# Nanobody mutations against a STAS domain-containing protein

The target was a STAS domain-containing protein from Nitrospinota bacterium.

Target sequence: MRIEIKKTGNVTVVELFGNIKTSDDYGLFKDTVDEMLKTGAINIILNCKEVHFINSSGLGRLILASKRVKENGGALKVTNLSDELMELFTFTMLDTKIQIYETEEEALKSFE

Starting nanobody (VHH), numbered sequentially along the chain: EVQLVESGGGLVQAGGSLRLSCVASGISVSLRFMAWYRQPPGNERDWVATIGRSYTKYADSVKGRFTVSRDNAKNTLYLQMNSLEPEDTATYYCWDIRRSIWGQGTLVTVSS

Predicted structure:
Amino acid sequence: MRIEIKKTGNVTVVELFGNIKTSDDYGLFKDTVDEMLKTGAINIILNCKEVHFINSSGLGRLILASKRVKENGGALKVTNLSDELMELFTFTMLDTKIQIYETEEEALKSFE
Amino acid sequence: EVQLVESGGGLVQAGGSLRLSCVASGISVSLRFMAWYRQPPGNERDWVATIGRSYTKYADSVKGRFTVSRDNAKNTLYLQMNSLEPEDTATYYCWDIRRSIWGQGTLVTVSS
């Protein structure tokens, strides 16, 4: 998995590329979230346009990250999920715990 | 502009049936990930049912009594509620999961 970060105002956009399925993927994701929280970046968008697969452990890491961000007074929101990932999110009830937007632009507006 | 408008709520005796409607504009309900939630008086919103592209899923408390469906020609999501109980009393909302958009709600009151 590869991660790119950009900032738009008080929002940090995390672009995820590839899969979230190995311990290296989980470690990279955790370290990225930890660094954002340490520097006060608490309004977070995960853009999943280039995410192809997430296993059950990967979903657990998303839930944990969302909880940690909320505990720091922010929100972690997800965008650009494929239909396959939408089925996974809704089947596992992750959509009830994490706010989903169709596009990055819509998610950015939600932080305004 | 995307809008969701719920209707079909009302007062019904226990054991009765109601069909709720959610008319969408600005989007097609076809192939979209949508859900029904309910908010009992003085409580938080609870998940009721989800309709994805290939499945439906129900809260345990309504399973076997409620059915979610869509009518693409009318651009409408339905919640058929049978064998209603006083505990089903709530304001019912439809929800577009990818848009994070609520309707205004429709009140269902089930009397004993």

All structures and outcomes described here were computed, and no binding was measured.

## 1. Phe33Trp

Phe33Trp scored far below the starting design, which remained the current lead. In CDR1 of the binder, Phe33 had rested against Met86, Glu87 and Thr90 on a target helix. With tryptophan, the nanobody could not be placed reliably on the target. The larger indole may not have fitted the space that held a phenyl ring.

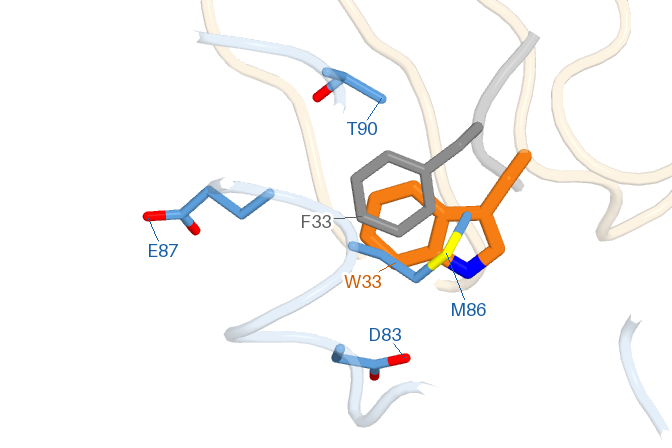
Phe33Trp beside target Asp83, Met86, Glu87 and Thr90, with the old side chain gray, the new one orange and target residues blue. In every panel, a dashed line is a polar contact in that particular model; only those that persist from model to model count as bonds in the text.

## 2. Ser54Thr + Ser100Gln

With Ser54Thr + Ser100Gln the modelled interface improved, and the variant became the current lead. In CDR2, Thr54 kept serine's backbone and side-chain hydrogen bonds to target Glu87 and added close packing against it, plausibly through the extra methyl group. In CDR3, Gln100 behaved as serine had, hydrogen bonding to the backbone of target Ile100 and lying against target Tyr101.

Binder Ile97 lost contact with target Thr90, and binder Arg98 lost a hydrogen bond to the backbone of target Ser82. The net gain could not be assigned to either mutation from this round.

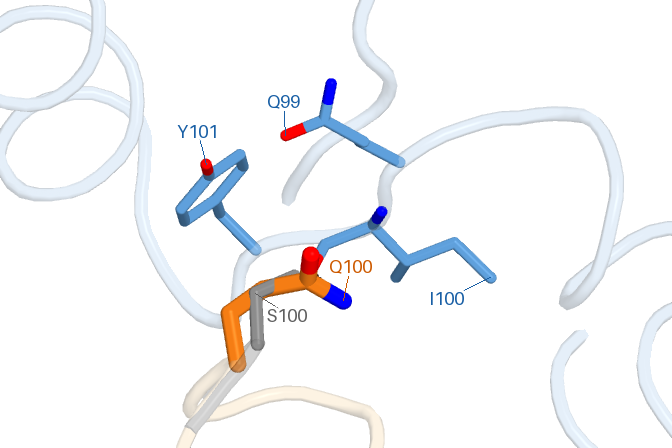
Ser100Gln with target Gln99, Ile100 and Tyr101.

## 3. Gln100Asn

Gln100Asn underperformed the current lead in silico and was dropped. Binder Asn100 retained both the hydrogen bond to the backbone of target Ile100 and the contact with target Tyr101, so the contacts did not explain the decline. An amide with one fewer methylene may have reached this target loop less comfortably.

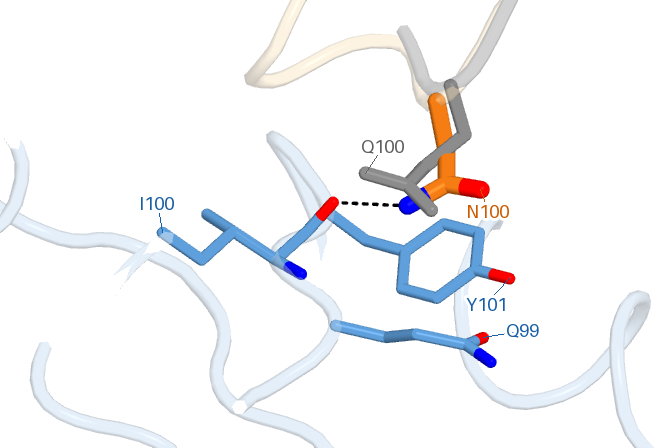
Gln100Asn with target Gln99, Ile100 and Tyr101.

## 4. Arg32Tyr + Phe33Lys + Thr50Asn

Arg32Tyr + Phe33Lys + Thr50Asn was computed to be highly unfavorable and was discarded. In the current lead, binder Arg32 formed a salt bridge with target Glu102, Phe33 covered target Asp83, Met86, Glu87 and Thr90, and Thr50 in CDR2 grazed target Thr90. The variant had no dependable binding position. It removed an ion pair and put a flexible, charged chain in place of a well-packed ring, but the individual costs were not separable.

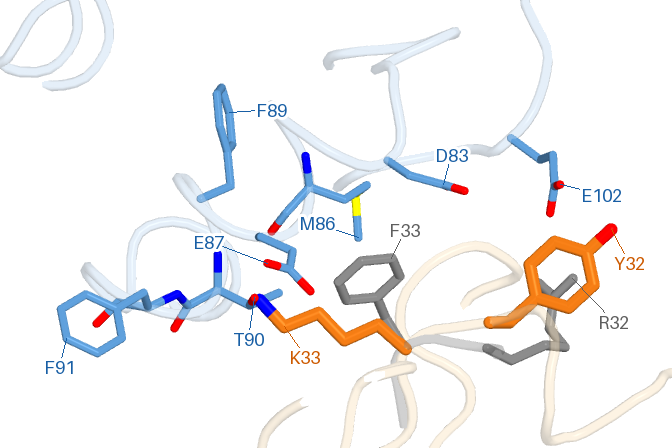
Phe33Lys and Arg32Tyr, laid onto the earlier design's pose, near target Asp83, Met86, Glu87, Thr90 and Glu102.

## 5. Gly52Ala

Gly52Ala was predicted to be helpful and was carried into a new lead. Gly52, in CDR2, had only brushed target Glu87, whereas alanine lightly touched both Glu87 and Thr90. Binder Tyr55 also gained a hydrogen bond to the backbone of target Glu87. The methyl group may have filled a small gap or steadied the loop, since alanine allows less backbone freedom than glycine.

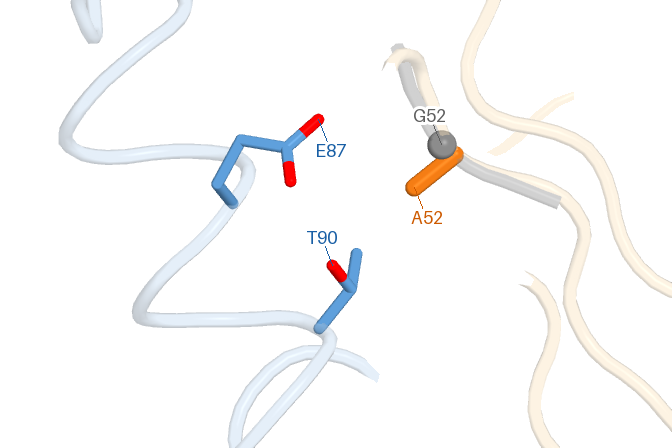
Gly52Ala with target Glu87 and Thr90.

## 6. Thr54Asp + Ile97His + Arg98Gly

The modelled interface deteriorated sharply with Thr54Asp + Ile97His + Arg98Gly, and the current lead was kept. Binder Thr54 had engaged target Glu87, and Ile97 had lain against target Met86 and Asp95. Binder Arg98 had formed salt bridges with target Asp83 and Glu102, packed against Met86 and Glu102, and hydrogen bonded to the backbones of Leu81 and Glu102.

The variant adopted a different pose, in which Asp54 and Gly98 had no persistent partners and His97 met target Glu35. Adding a carboxylate beside Glu87 while removing an arginine probably suited this acidic site poorly, although no single cause was isolated.

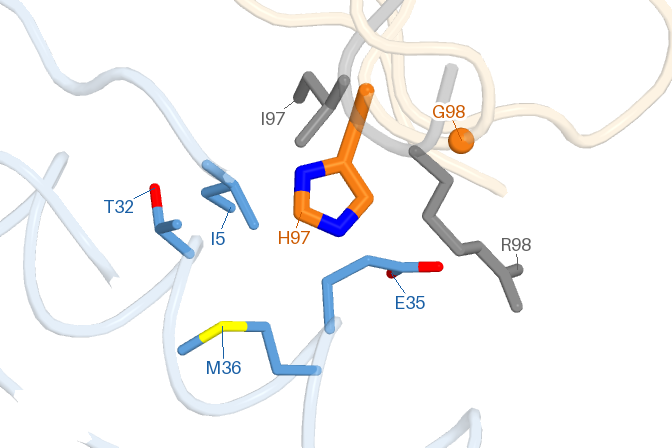
Arg98Gly and Ile97His, with the old binder laid onto the new pose, near target Ile5, Thr32, Glu35 and Met36.

## 7. Tyr55Ala

Tyr55Ala scored below the current lead and was not retained. Tyr55, in CDR2, had spread over target Glu87, Thr90 and Phe91, with hydrogen bonds to Thr90 and to the backbones of Glu87 and Phe91. Alanine kept only a glancing contact with Glu87, and neighboring binder Thr54 stopped packing against that residue. A methyl group was apparently too small to cover this stretch of helix.

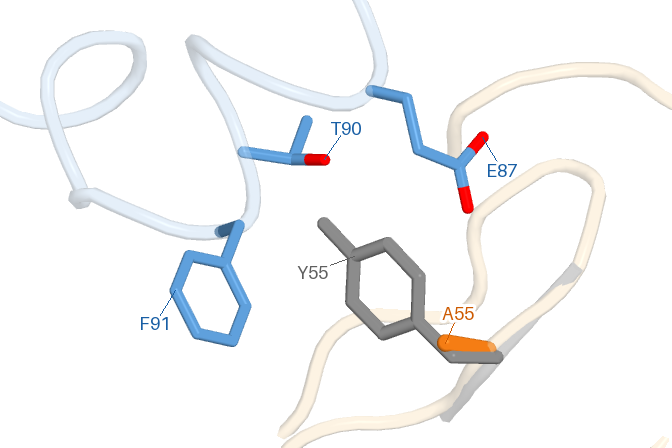
Tyr55Ala with target Glu87, Thr90 and Phe91.

## 8. Tyr55His + Arg98Gly

Tyr55His + Arg98Gly was predicted to be very harmful, leaving the current lead in place. The variant could not be docked with confidence. Histidine offered a smaller, more polar ring to target Glu87, Thr90 and Phe91, while glycine could not reproduce the salt bridges from binder Arg98 to target Asp83 and Glu102. Either change, or both, may have been responsible.

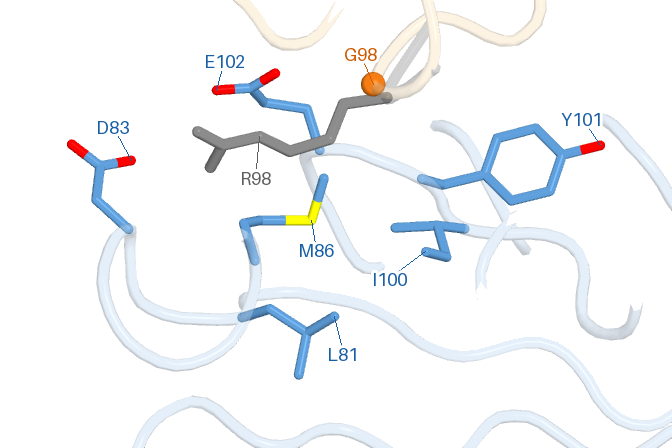
Arg98Gly, laid onto the earlier design's pose, near target Leu81, Asp83, Met86 and Glu102.

## 9. Phe33Leu

Phe33Leu underperformed the current lead by a wide margin in silico and was rejected. Binder Phe33 had contacted target Asp83, Met86 and Glu87, but leucine yielded no trustworthy complex. Together with the tryptophan result, this suggested that hydrophobicity alone was insufficient and that the size and flat shape of the phenyl ring mattered.

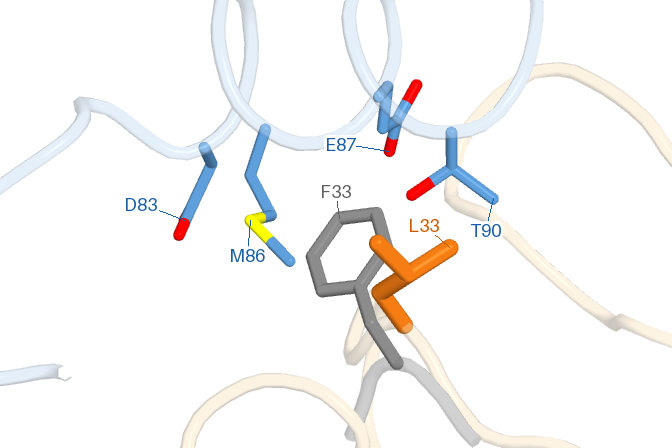
Phe33Leu with target Asp83, Met86, Glu87 and Thr90.

## 10. Phe33Ile + Ala52Phe + Thr54Val

Phe33Ile + Ala52Phe + Thr54Val scored far below the current lead and was set aside. The binder's placement became uncertain. Isoleucine removed the ring facing target Met86, phenylalanine added bulk where Ala52 had just reached target Glu87 and Thr90, and valine lacked the hydroxyl that Thr54 offered to Glu87. The earlier results at position 33 made that mutation a plausible cause without clearing the other two.

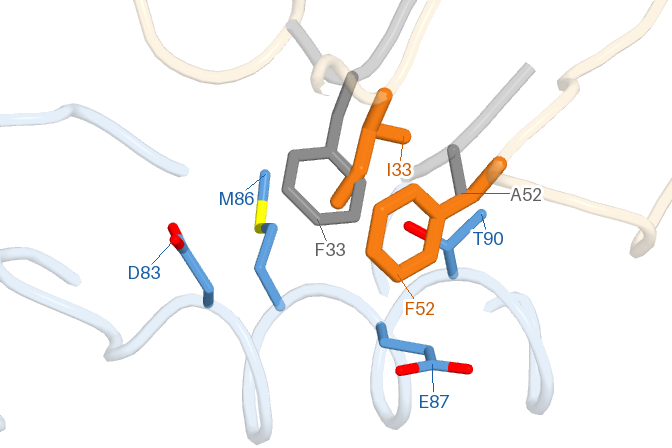
Phe33Ile and Ala52Phe with target Asp83, Met86, Glu87 and Thr90.

## 11. Tyr55Pro

Tyr55Pro was computed to be strongly unfavorable, and the current lead stood. Proline kept none of tyrosine's contacts with target Glu87, Thr90 and Phe91. Binder Lys57 gained packing against target Phe91, but binder Thr54 lost its packing against Glu87. The penalty exceeded that of alanine, possibly because proline also constrained the CDR2 backbone and removed its amide hydrogen.

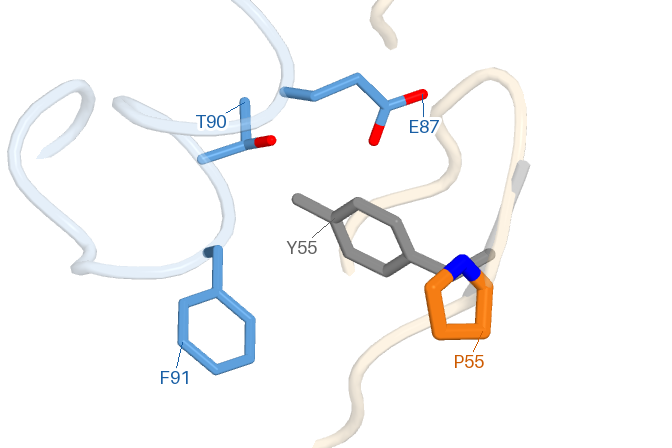
Tyr55Pro with target Glu87, Thr90 and Phe91.

## 12. Phe33His + Thr54Lys + Arg98Asn

Under Phe33His + Thr54Lys + Arg98Asn, the modelled interface deteriorated severely, so none of the mutations was kept. No credible arrangement of the complex emerged. Histidine put a polar ring against target Met86, lysine replaced the short side chain that had engaged target Glu87, and asparagine lacked the length and charge to bridge target Asp83 and Glu102. Any attraction between Lys54 and the acidic helix was evidently insufficient to offset the combined changes.

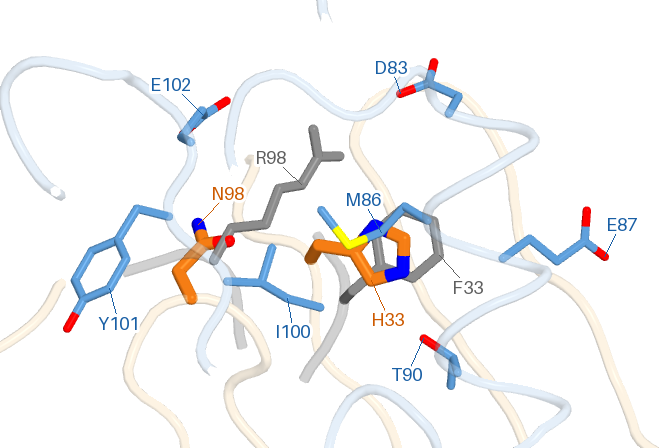
Arg98Asn and Phe33His with target Asp83, Met86, Glu87, Thr90 and Glu102.

## 13. Leu31Gly

Leu31Gly was predicted to be harmless but brought no clear gain, and the current lead kept leucine. Neither residue at this CDR1 position made lasting contact with the target, which probably explained why the side chain was dispensable.

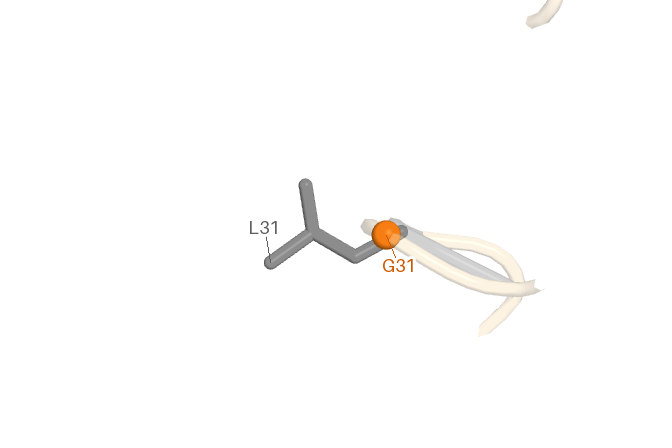
Leu31Gly, with no target residue close enough to be drawn.

## 14. Arg32Tyr + Arg98Ile + Arg99Thr

Arg32Tyr + Arg98Ile + Arg99Thr scored well below the current lead, a large loss, and was abandoned. Binder Arg32 had paired with target Glu102, Arg98 with Asp83 and Glu102, and Arg99 with Glu106. With neutral residues at these positions, the nanobody had no reliable orientation on the target. This was consistent with a need for positive charge opposite the acidic cluster, though it did not show which arginine mattered most.

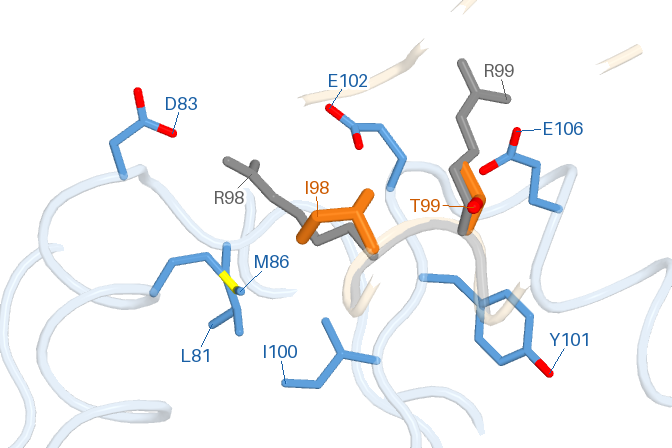
Arg98Ile and Arg99Thr, laid onto the earlier design's pose, near target Asp83, Met86, Glu102 and Glu106.

## 15. Ser30Asp + Tyr55Phe + Arg99Lys

Ser30Asp + Tyr55Phe + Arg99Lys scored far above the current lead and replaced it. Binder position 30, in CDR1, had no stable target contact before or after. Phe55 gave up tyrosine's hydrogen bonds but stayed against target Glu87, Thr90 and Phe91. Binder Arg99 had lain against target Glu106 and paired with it, whereas Lys99 formed salt bridges with both Glu102 and Glu106. Binder Phe33 also regained contact with target Thr90.

The tyrosine hydrogen bonds were therefore dispensable in this combination. A less polar ring and a better-placed positive charge may both have contributed, but no mutation was tested alone.

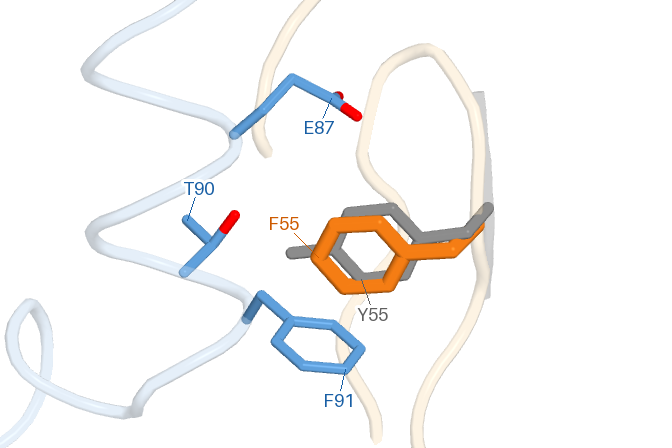
Tyr55Phe with target Glu87, Thr90 and Phe91.

## 16. Arg32Gln + Gln100Tyr

Arg32Gln + Gln100Tyr was computed to be unfavorable and was not adopted. Binder Gln32 lost arginine's salt bridge to target Glu102 and only skimmed target Asp83. Binder Tyr100 lay against target Gln99 and Tyr101 but lost glutamine's packing and backbone hydrogen bond with target Ile100.

New packing joined binder Trp95 to target Asp95, binder Ile97 to target Thr90, and binder Lys99 to target Glu102. However, binder Arg53 lost its salt bridge to target Asp83, while binder Thr50 and Lys57 lost packing against target Thr90 and Met93, respectively. The losses, several of them polar, apparently outweighed the gains.

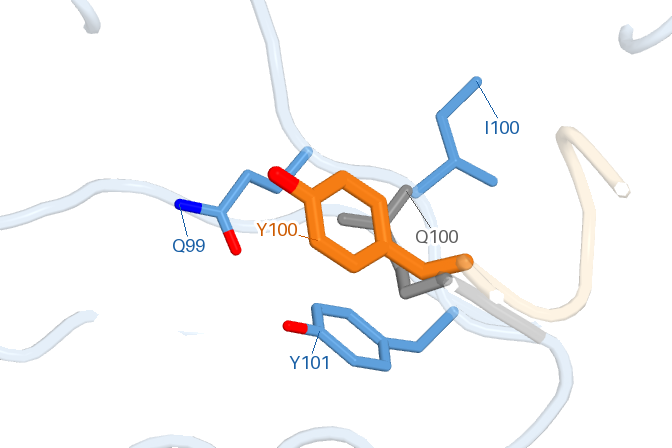
Gln100Tyr with target Gln99, Ile100 and Tyr101.

## Final design and target preferences

The best design came from round 15 and carried Ser30Asp + Gly52Ala + Ser54Thr + Tyr55Phe + Arg99Lys + Ser100Gln. It scored far above the starting design, and its interface was predicted with confidence.

Final sequence: EVQLVESGGGLVQAGGSLRLSCVASGISVDLRFMAWYRQPPGNERDWVATIARTFTKYADSVKGRFTVSRDNAKNTLYLQMNSLEPEDTATYYCWDIRKQIWGQGTLVTVSS

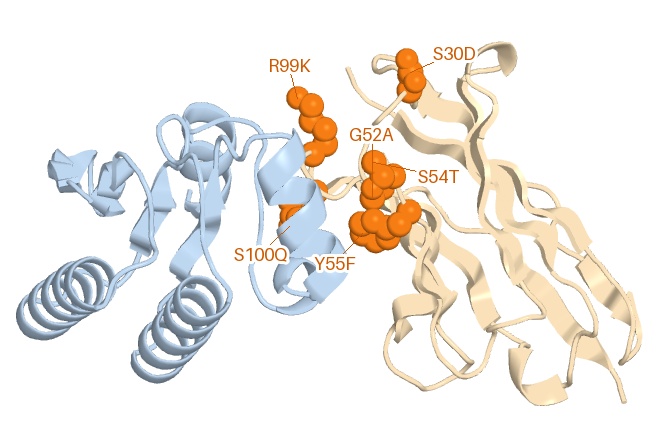
The whole final complex, with the target pale blue, the binder pale orange and side chains that differ from the start as orange spheres.

Along the target helix bearing Met86, Glu87, Thr90 and Phe91, the predictions favored phenylalanine at binder position 33 and a six-membered aromatic ring at 55, phenylalanine in the best design. They also favored a small alanine at 52 and a hydroxyl-bearing threonine at 54, beside Glu87. Binder Trp47 and Lys57 against target Met93, and Ile97 against target Met86 and Asp95, extended this surface.

Opposite target Asp83, Glu102 and Glu106, the predictions favored positive side chains: binder Arg32, Arg53, Arg98 and Lys99. Arg98 was especially well connected, and every variant lacking it scored far lower, although Arg53 was never mutated and none of the others was changed alone. At binder position 100, glutamine was preferred to asparagine for meeting target Ile100 and Tyr101, while position 31 tolerated loss of its side chain.

The predictions argued against replacing binder Phe33, putting alanine or proline at 55, shortening Gln100 to asparagine, or removing the positive charges that faced the target's acidic residues.